The target is a CAP domain-containing protein from unclassified Sorangiineae, possibly one domain of it: MVAASAGCEGAADSDSPSTGDLSTETRGNDPPPALADLDEARRYNLDRVNAYRAEEGVPPLVLDETLNAFAQAASEQLSADHVPHKYFKTNVYKCNCNLGAENQGAPNGWRWRRLDVQIEQILAQMMISPGHRKNMLNPEYKRLGIGFVNPGENLYFTNDFGR

The starting binder is a nanobody, numbered sequentially along its chain: QVQLVESGGGVVQPGRSLRLSCAASGSISSFYLMGWYRQAPGKQRELVASIFTEDDTTNYADSVKGRFTISRDNSKNTMYLQMNSLKPEDTAVYYCYALRTRRRNGLLIIVKDYWGQGTQVTVSS

Computed backbone of the complex, before any changes:
Amino acid sequence: MVAASAGCEGAADSDSPSTGDLSTETRGNDPPPALADLDEARRYNLDRVNAYRAEEGVPPLVLDETLNAFAQAASEQLSADHVPHKYFKTNVYKCNCNLGAENQGAPNGWRWRRLDVQIEQILAQMMISPGHRKNMLNPEYKRLGIGFVNPGENLYFTNDFGR
Amino acid sequence: QVQLVESGGGVVQPGRSLRLSCAASGSISSFYLMGWYRQAPGKQRELVASIFTEDDTTNYADSVKGRFTISRDNSKNTMYLQMNSLKPEDTAVYYCYALRTRRRNGLLIIVKDYWGQGTQVTVSS
């Protein structure tokens, strides 16, 4: 049973629209999709993580409803007391869910942004943070759980990685 | 072919300020994100601050929040780190960083990252 998170720094608070840049000129100009509900937002988060994993030759993750519930509770605790990874550290061994690591983000800026932009920026920030990147790209993880509090606002974000 | 060159490092007493600059050989508005890392002797390189170039959304490590400010000037192709209230713990080599992305099938992907050579900051009495 893997217990501890890999660490999380205040990666969090990205509050920008996607770039509509022309650097890919022929193929990459489409803006990110507007997200209709939290299930769609979780799928978008998964798709973004899996795109980063694919670029590194690492197999994709699948959403796991037990891990979604765990990540949601972790985000709720984070939003209440602003202590990173507390829910994870308290509950990981009780969940019997083979959870291996956690990445979290908390608000640090403007908040009335599209949730897809928030997700994109948070994940890009995590990819340039060594501890977060290690969790996102670990080939031993197979499952992802995702929790959001205040999407499009003061977002509290959790990704939980399981074997 | 983009080059990033840091300047502005030096030796200062605790409590003083320094401003680091990172000059890019190309347009900085074409990067998705820019940032500053630092590495103290015998320690792992850590992210200190970052800025998203489209809207200037910023992020900071907890150890520097309230003391450091990241900014950029597109007309000069330069990013800055204003470091106030410096502490001995801030002693490190500071590296400029930039991330280029593109969009494929609606998904943002990382294309390439760029690193500067580093500039030394030493805070001691």

The site is mostly helical. The binder's CDR3 reaches target Arg48, Tyr52, Glu55 and Glu120, its CDR2 meets target Arg113, Gln121 and Gln125, and several of its leucines and tyrosines gather around target Ile128. All structures and binding effects here are model predictions, and experiments might show otherwise. Each mutant of the binder is built on and compared with the template, the best design so far.

What does Arg103Glu do in CDR3? Predicted affinity decreases sharply. Arg103 forms a salt bridge with target Glu120, and the mutant has no reliable pose. Reversing the charge probably turns attraction into repulsion.

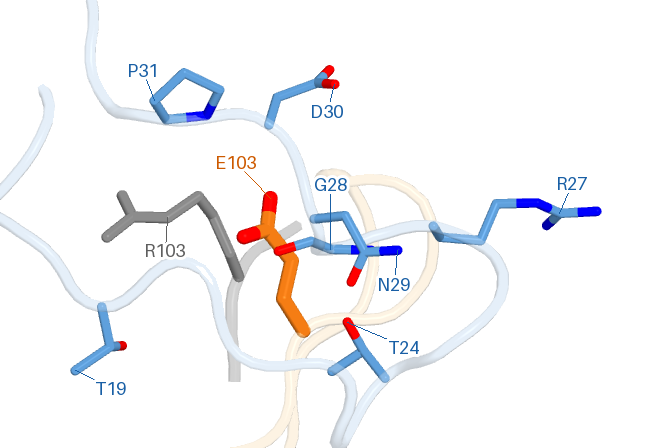
Arg103Glu laid onto the template's pose near target Arg27 and Asp30, with the old side chain gray, the new one orange and target residues blue. Each close-up shows one of several predicted models, with close polar atoms joined by dashes; the text counts only contacts that most of the models share.

How does Phe52Ile fare in CDR2? It is expected to hurt badly. Phe52 rests against target Gln121, whereas the mutant cannot be placed with confidence. Isoleucine is also hydrophobic, but may be a poor substitute for a broad, flat ring.

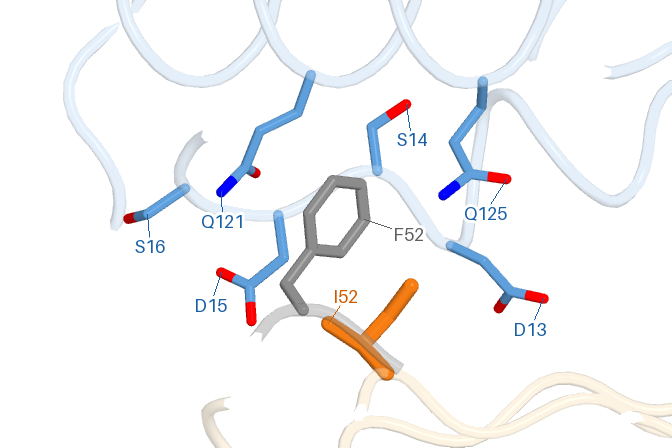
Phe52Ile with target Gln121 and Gln125.

What comes of Leu107Tyr in CDR3? Predicted binding is improved, and this mutant becomes the template. Leucine touches target Arg48; tyrosine touches both Arg48 and Asp47 as the pose shifts. A side chain with a polar group may suit this charged patch better.

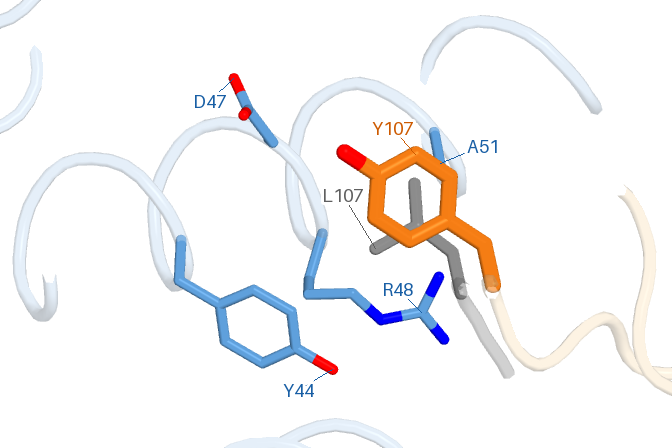
Leu107Tyr with target Tyr44, Asp47, Arg48 and Ala51.

And Asn59Gln, in CDR2? The result is a large predicted loss. Asn59 lies against target Gln125, but no dependable pose emerges with glutamine. Since the amide is retained, the extra length is the likely problem.

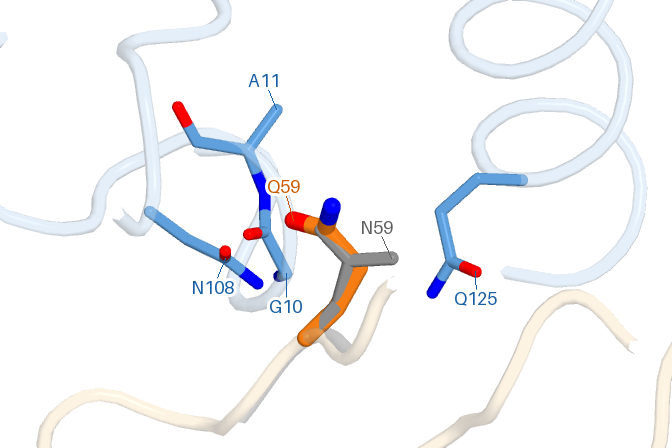
Asn59Gln overlaid on the template's pose, with target Asn108 and Gln125.

What is the effect of Met34Leu in CDR1? The mutant is predicted to bind more tightly, so Leu34 joins Tyr107 in the template. Neither methionine nor leucine touches the target consistently, and binder Asn59 loses its packing against target Gln125. The contacts do not explain the gain.

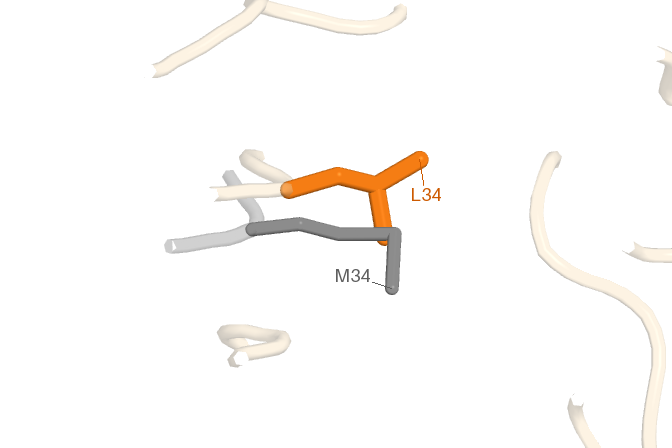
Met34Leu, with no target residue close enough to draw.

How about Gly106Ile in CDR3? Predicted binding is greatly reduced. Glycine makes a backbone hydrogen bond to target Arg48, while the mutant's placement is uncertain. A bulky, branched residue may prevent the loop shape that glycine allows.

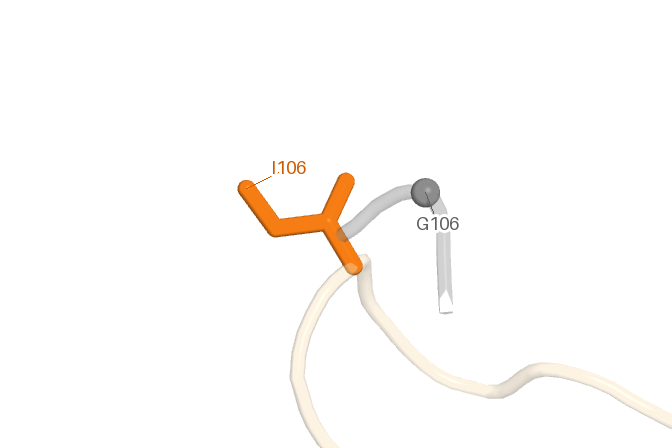
Gly106Ile laid onto the template's pose, with no target residue in range.

What happens with Phe52Ala in CDR2? Predicted affinity decreases steeply. The ring lies against target Gln121 and Gln125 in this template, and alanine leaves no convincing pose. Together with the isoleucine result, this suggests that the aromatic surface matters.

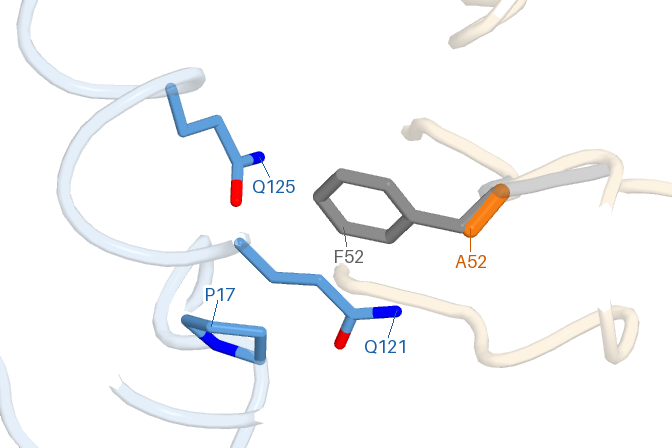
Phe52Ala overlaid on the template's pose, with target Pro17, Gln121 and Gln125.

What does Thr57Phe do in CDR2? It is expected to help, and Phe57 enters the template. Threonine both touches and hydrogen bonds to target Arg113; phenylalanine keeps only the packing. A flat ring against arginine may more than repay the lost bond.

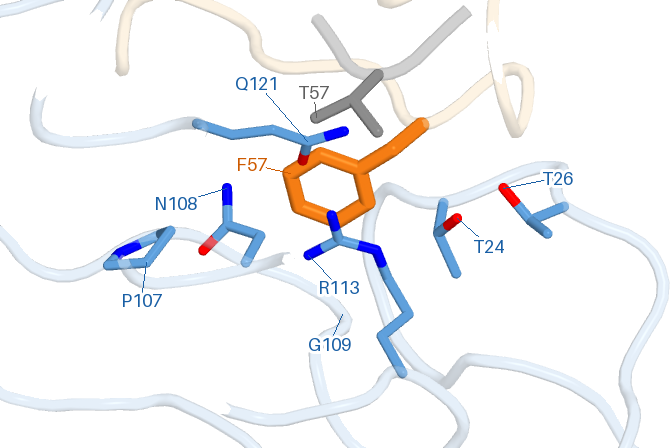
Thr57Phe with target Asn108, Arg113 and Gln121.

How does Tyr107His fare in CDR3? Predicted binding is essentially unchanged, so tyrosine stays. Tyr107 now contacts target Asp47, Arg48 and Ala51. In a shifted pose, histidine still touches Asp47 and Ala51 and hydrogen bonds to Arg48, apparently an even trade.

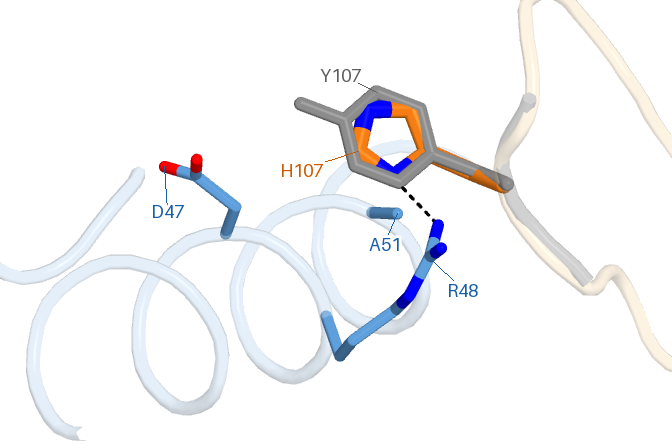
Tyr107His with target Asp47, Arg48 and Ala51.

What about Leu108Val, next along the loop? The mutant is predicted to bind more weakly. Both residues make a backbone hydrogen bond to target Arg48 and lean on target Glu120, so the contacts alone give no explanation. The binder does move, perhaps to accommodate the shorter side chain.

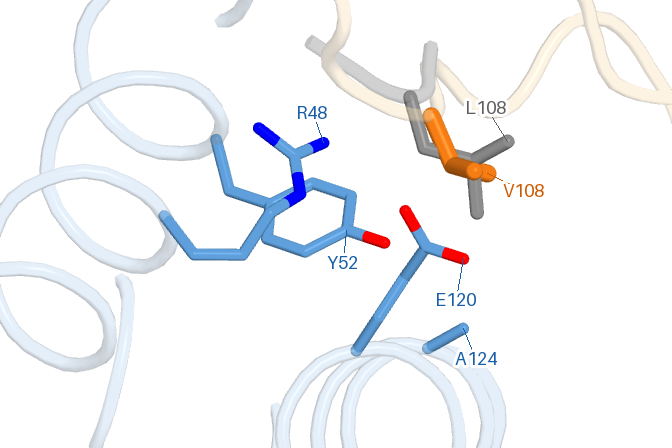
Leu108Val with target Arg48, Tyr52, Glu120 and Ala124.

And Leu108Phe at the same position? It brings a large predicted loss. Where leucine sits against target Arg48 and Glu120, phenylalanine yields no trustworthy arrangement. With valine also unfavorable, the space seems fitted to leucine's size and shape.

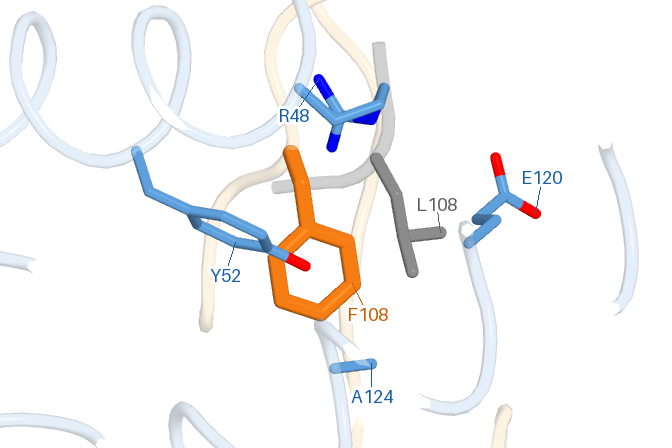
Leu108Phe laid onto the template's pose, with target Arg48, Tyr52 and Glu120.

What follows from Tyr97His at the base of CDR3? Predicted binding is much reduced. Tyrosine packs against target Ile128, which histidine only grazes. The pose changes, and binder Phe52 loses its contact with target Gln125. The smaller, more polar ring probably covers this hydrophobic spot poorly.

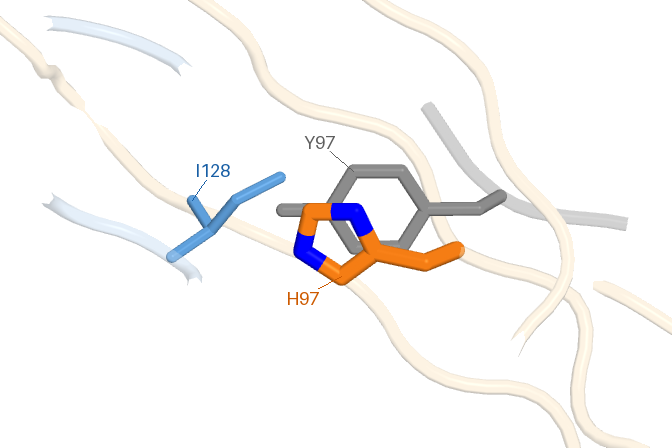
Tyr97His with target Ile128.

What does Phe57His do in CDR2? Predicted affinity holds about level, and the template keeps phenylalanine. Histidine preserves the packing against target Arg113, adds a hydrogen bond to it, and reaches target Ser18 and Thr19 in an altered pose. Either ring seems to serve, and the added contacts bring no clear benefit.

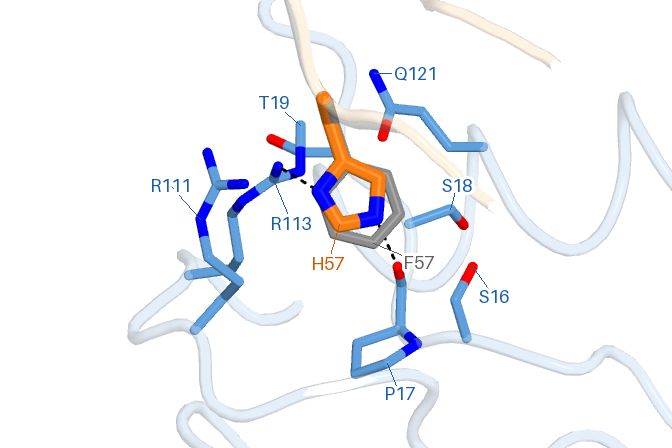
Phe57His with the template laid onto the new pose, showing target Ser18, Thr19 and Arg113.

How about Tyr107Ser in CDR3? It is expected to make little difference and is not carried forward. The binder shifts, exchanging tyrosine's packing against target Asp47, Arg48 and Ala51 for a hydrogen bond to Arg48. Since serine and histidine both match tyrosine, polarity may count for more than size here.

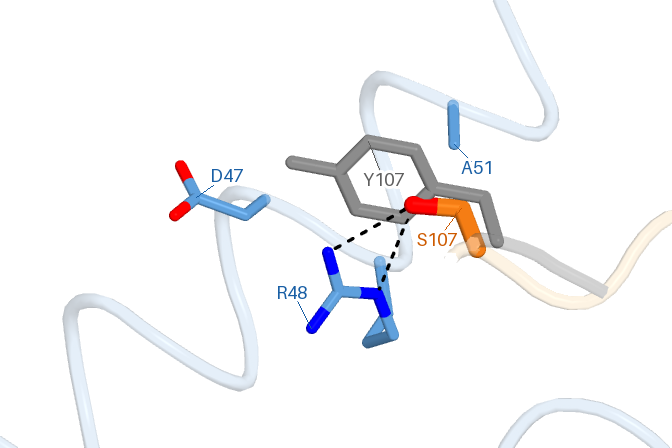
Tyr107Ser with target Asp47, Arg48 and Ala51.

What comes of Ile110Phe in CDR3? This mutant is predicted to bind far more weakly. Isoleucine nestles against target Tyr52 and Met127, while phenylalanine leaves the binder's position in doubt. The ring may be too bulky for that hydrophobic space.

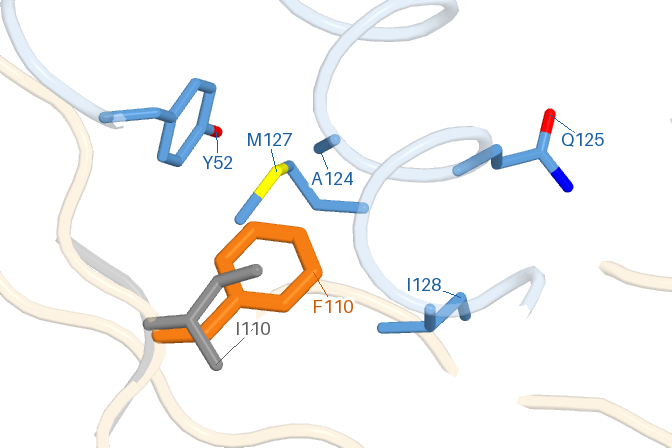
Ile110Phe overlaid on the template's pose, with target Tyr52, Met127 and Ile128.

How does Asn59Val fare in CDR2? Predicted binding is about the same, and asparagine remains. Asn59 hydrogen bonds to target Gln125 in this template; valine instead touches target Asn108. Set beside the glutamine result, this suggests that compactness matters more than the amide.

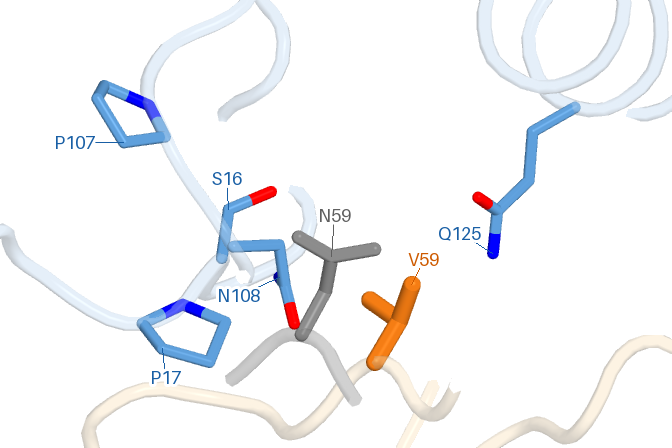
Asn59Val with target Pro107, Asn108 and Gln125.

What is the effect of Tyr32Lys in CDR1? It is expected to hurt severely. Tyrosine covers target Ala124, and with lysine the binder finds no reliable placement. A flexible, charged chain is probably a poor partner for this small nonpolar surface.

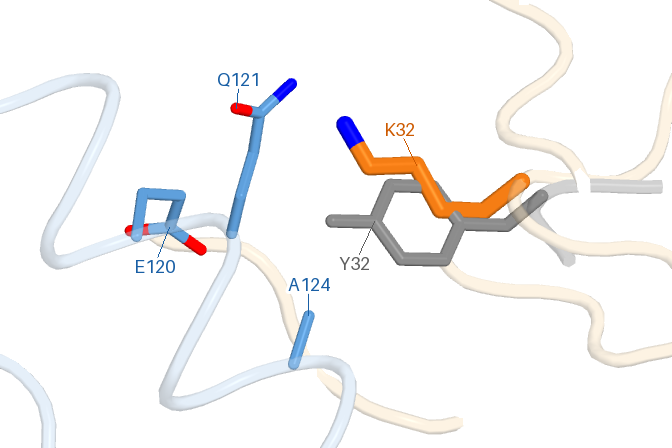
Tyr32Lys with target Glu120, Gln121 and Ala124.

What happens with Asp56Leu in CDR2? There is no clear predicted gain or loss, so the template stands. Aspartate has no consistent partner, while leucine meets target Glu25 in a shifted pose. A nonpolar side chain against an acidic residue presumably adds little.

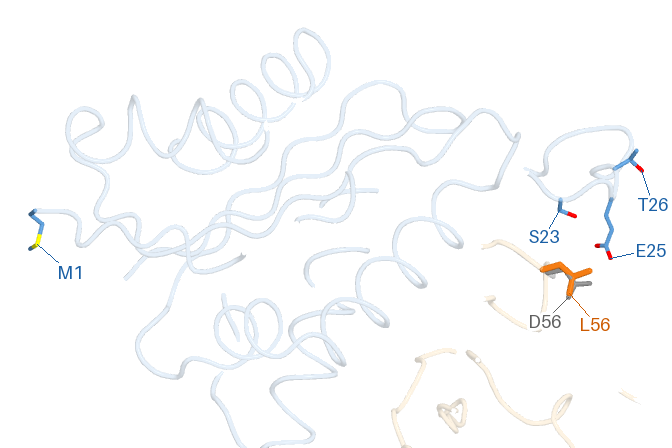
Asp56Leu with target Ser23, Glu25 and Thr26.

Which design comes out best? Met34Leu + Thr57Phe + Leu107Tyr is predicted to bind far more tightly than the starting nanobody, with moderate confidence in the modelled interface. Its sequence is: QVQLVESGGGVVQPGRSLRLSCAASGSISSFYLLGWYRQAPGKQRELVASIFTEDDFTNYADSVKGRFTISRDNSKNTMYLQMNSLKPEDTAVYYCYALRTRRRNGYLIIVKDYWGQGTQVTVSS

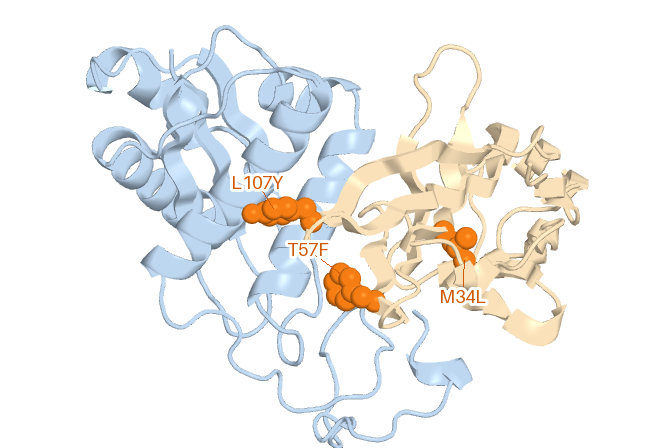
The final complex, with the target pale blue, the binder pale orange and the mutated side chains as orange spheres.

What does this target want from a binder? The predictions favor large aromatic rings along one target helix: binder Phe52 on target Gln121 and Gln125, Tyr32 on target Ala124, and Tyr97 on target Ile128. In CDR3 they favor a positive Arg103 opposite target Glu120, glycine at 106, and closely fitted aliphatic side chains, with Leu108 against target Glu120 and Ile110 against target Tyr52 and Met127. Binder Arg104 and Asp55 also form salt bridges, with target Glu55 and Arg113 respectively, though no mutant tests them.

The predicted gains come from a ring at binder position 57 beside target Arg113, a side chain with a polar group at 107 beside target Arg48, and leucine at 34, which has no steady target contact. Position 56 tolerates leucine, and 59 accepts compact asparagine or valine. The predictions argue against reversing the charge at 103, lengthening 59, adding bulk at 106 or 110, resizing 108, or giving up the large rings at 32, 52 and 97.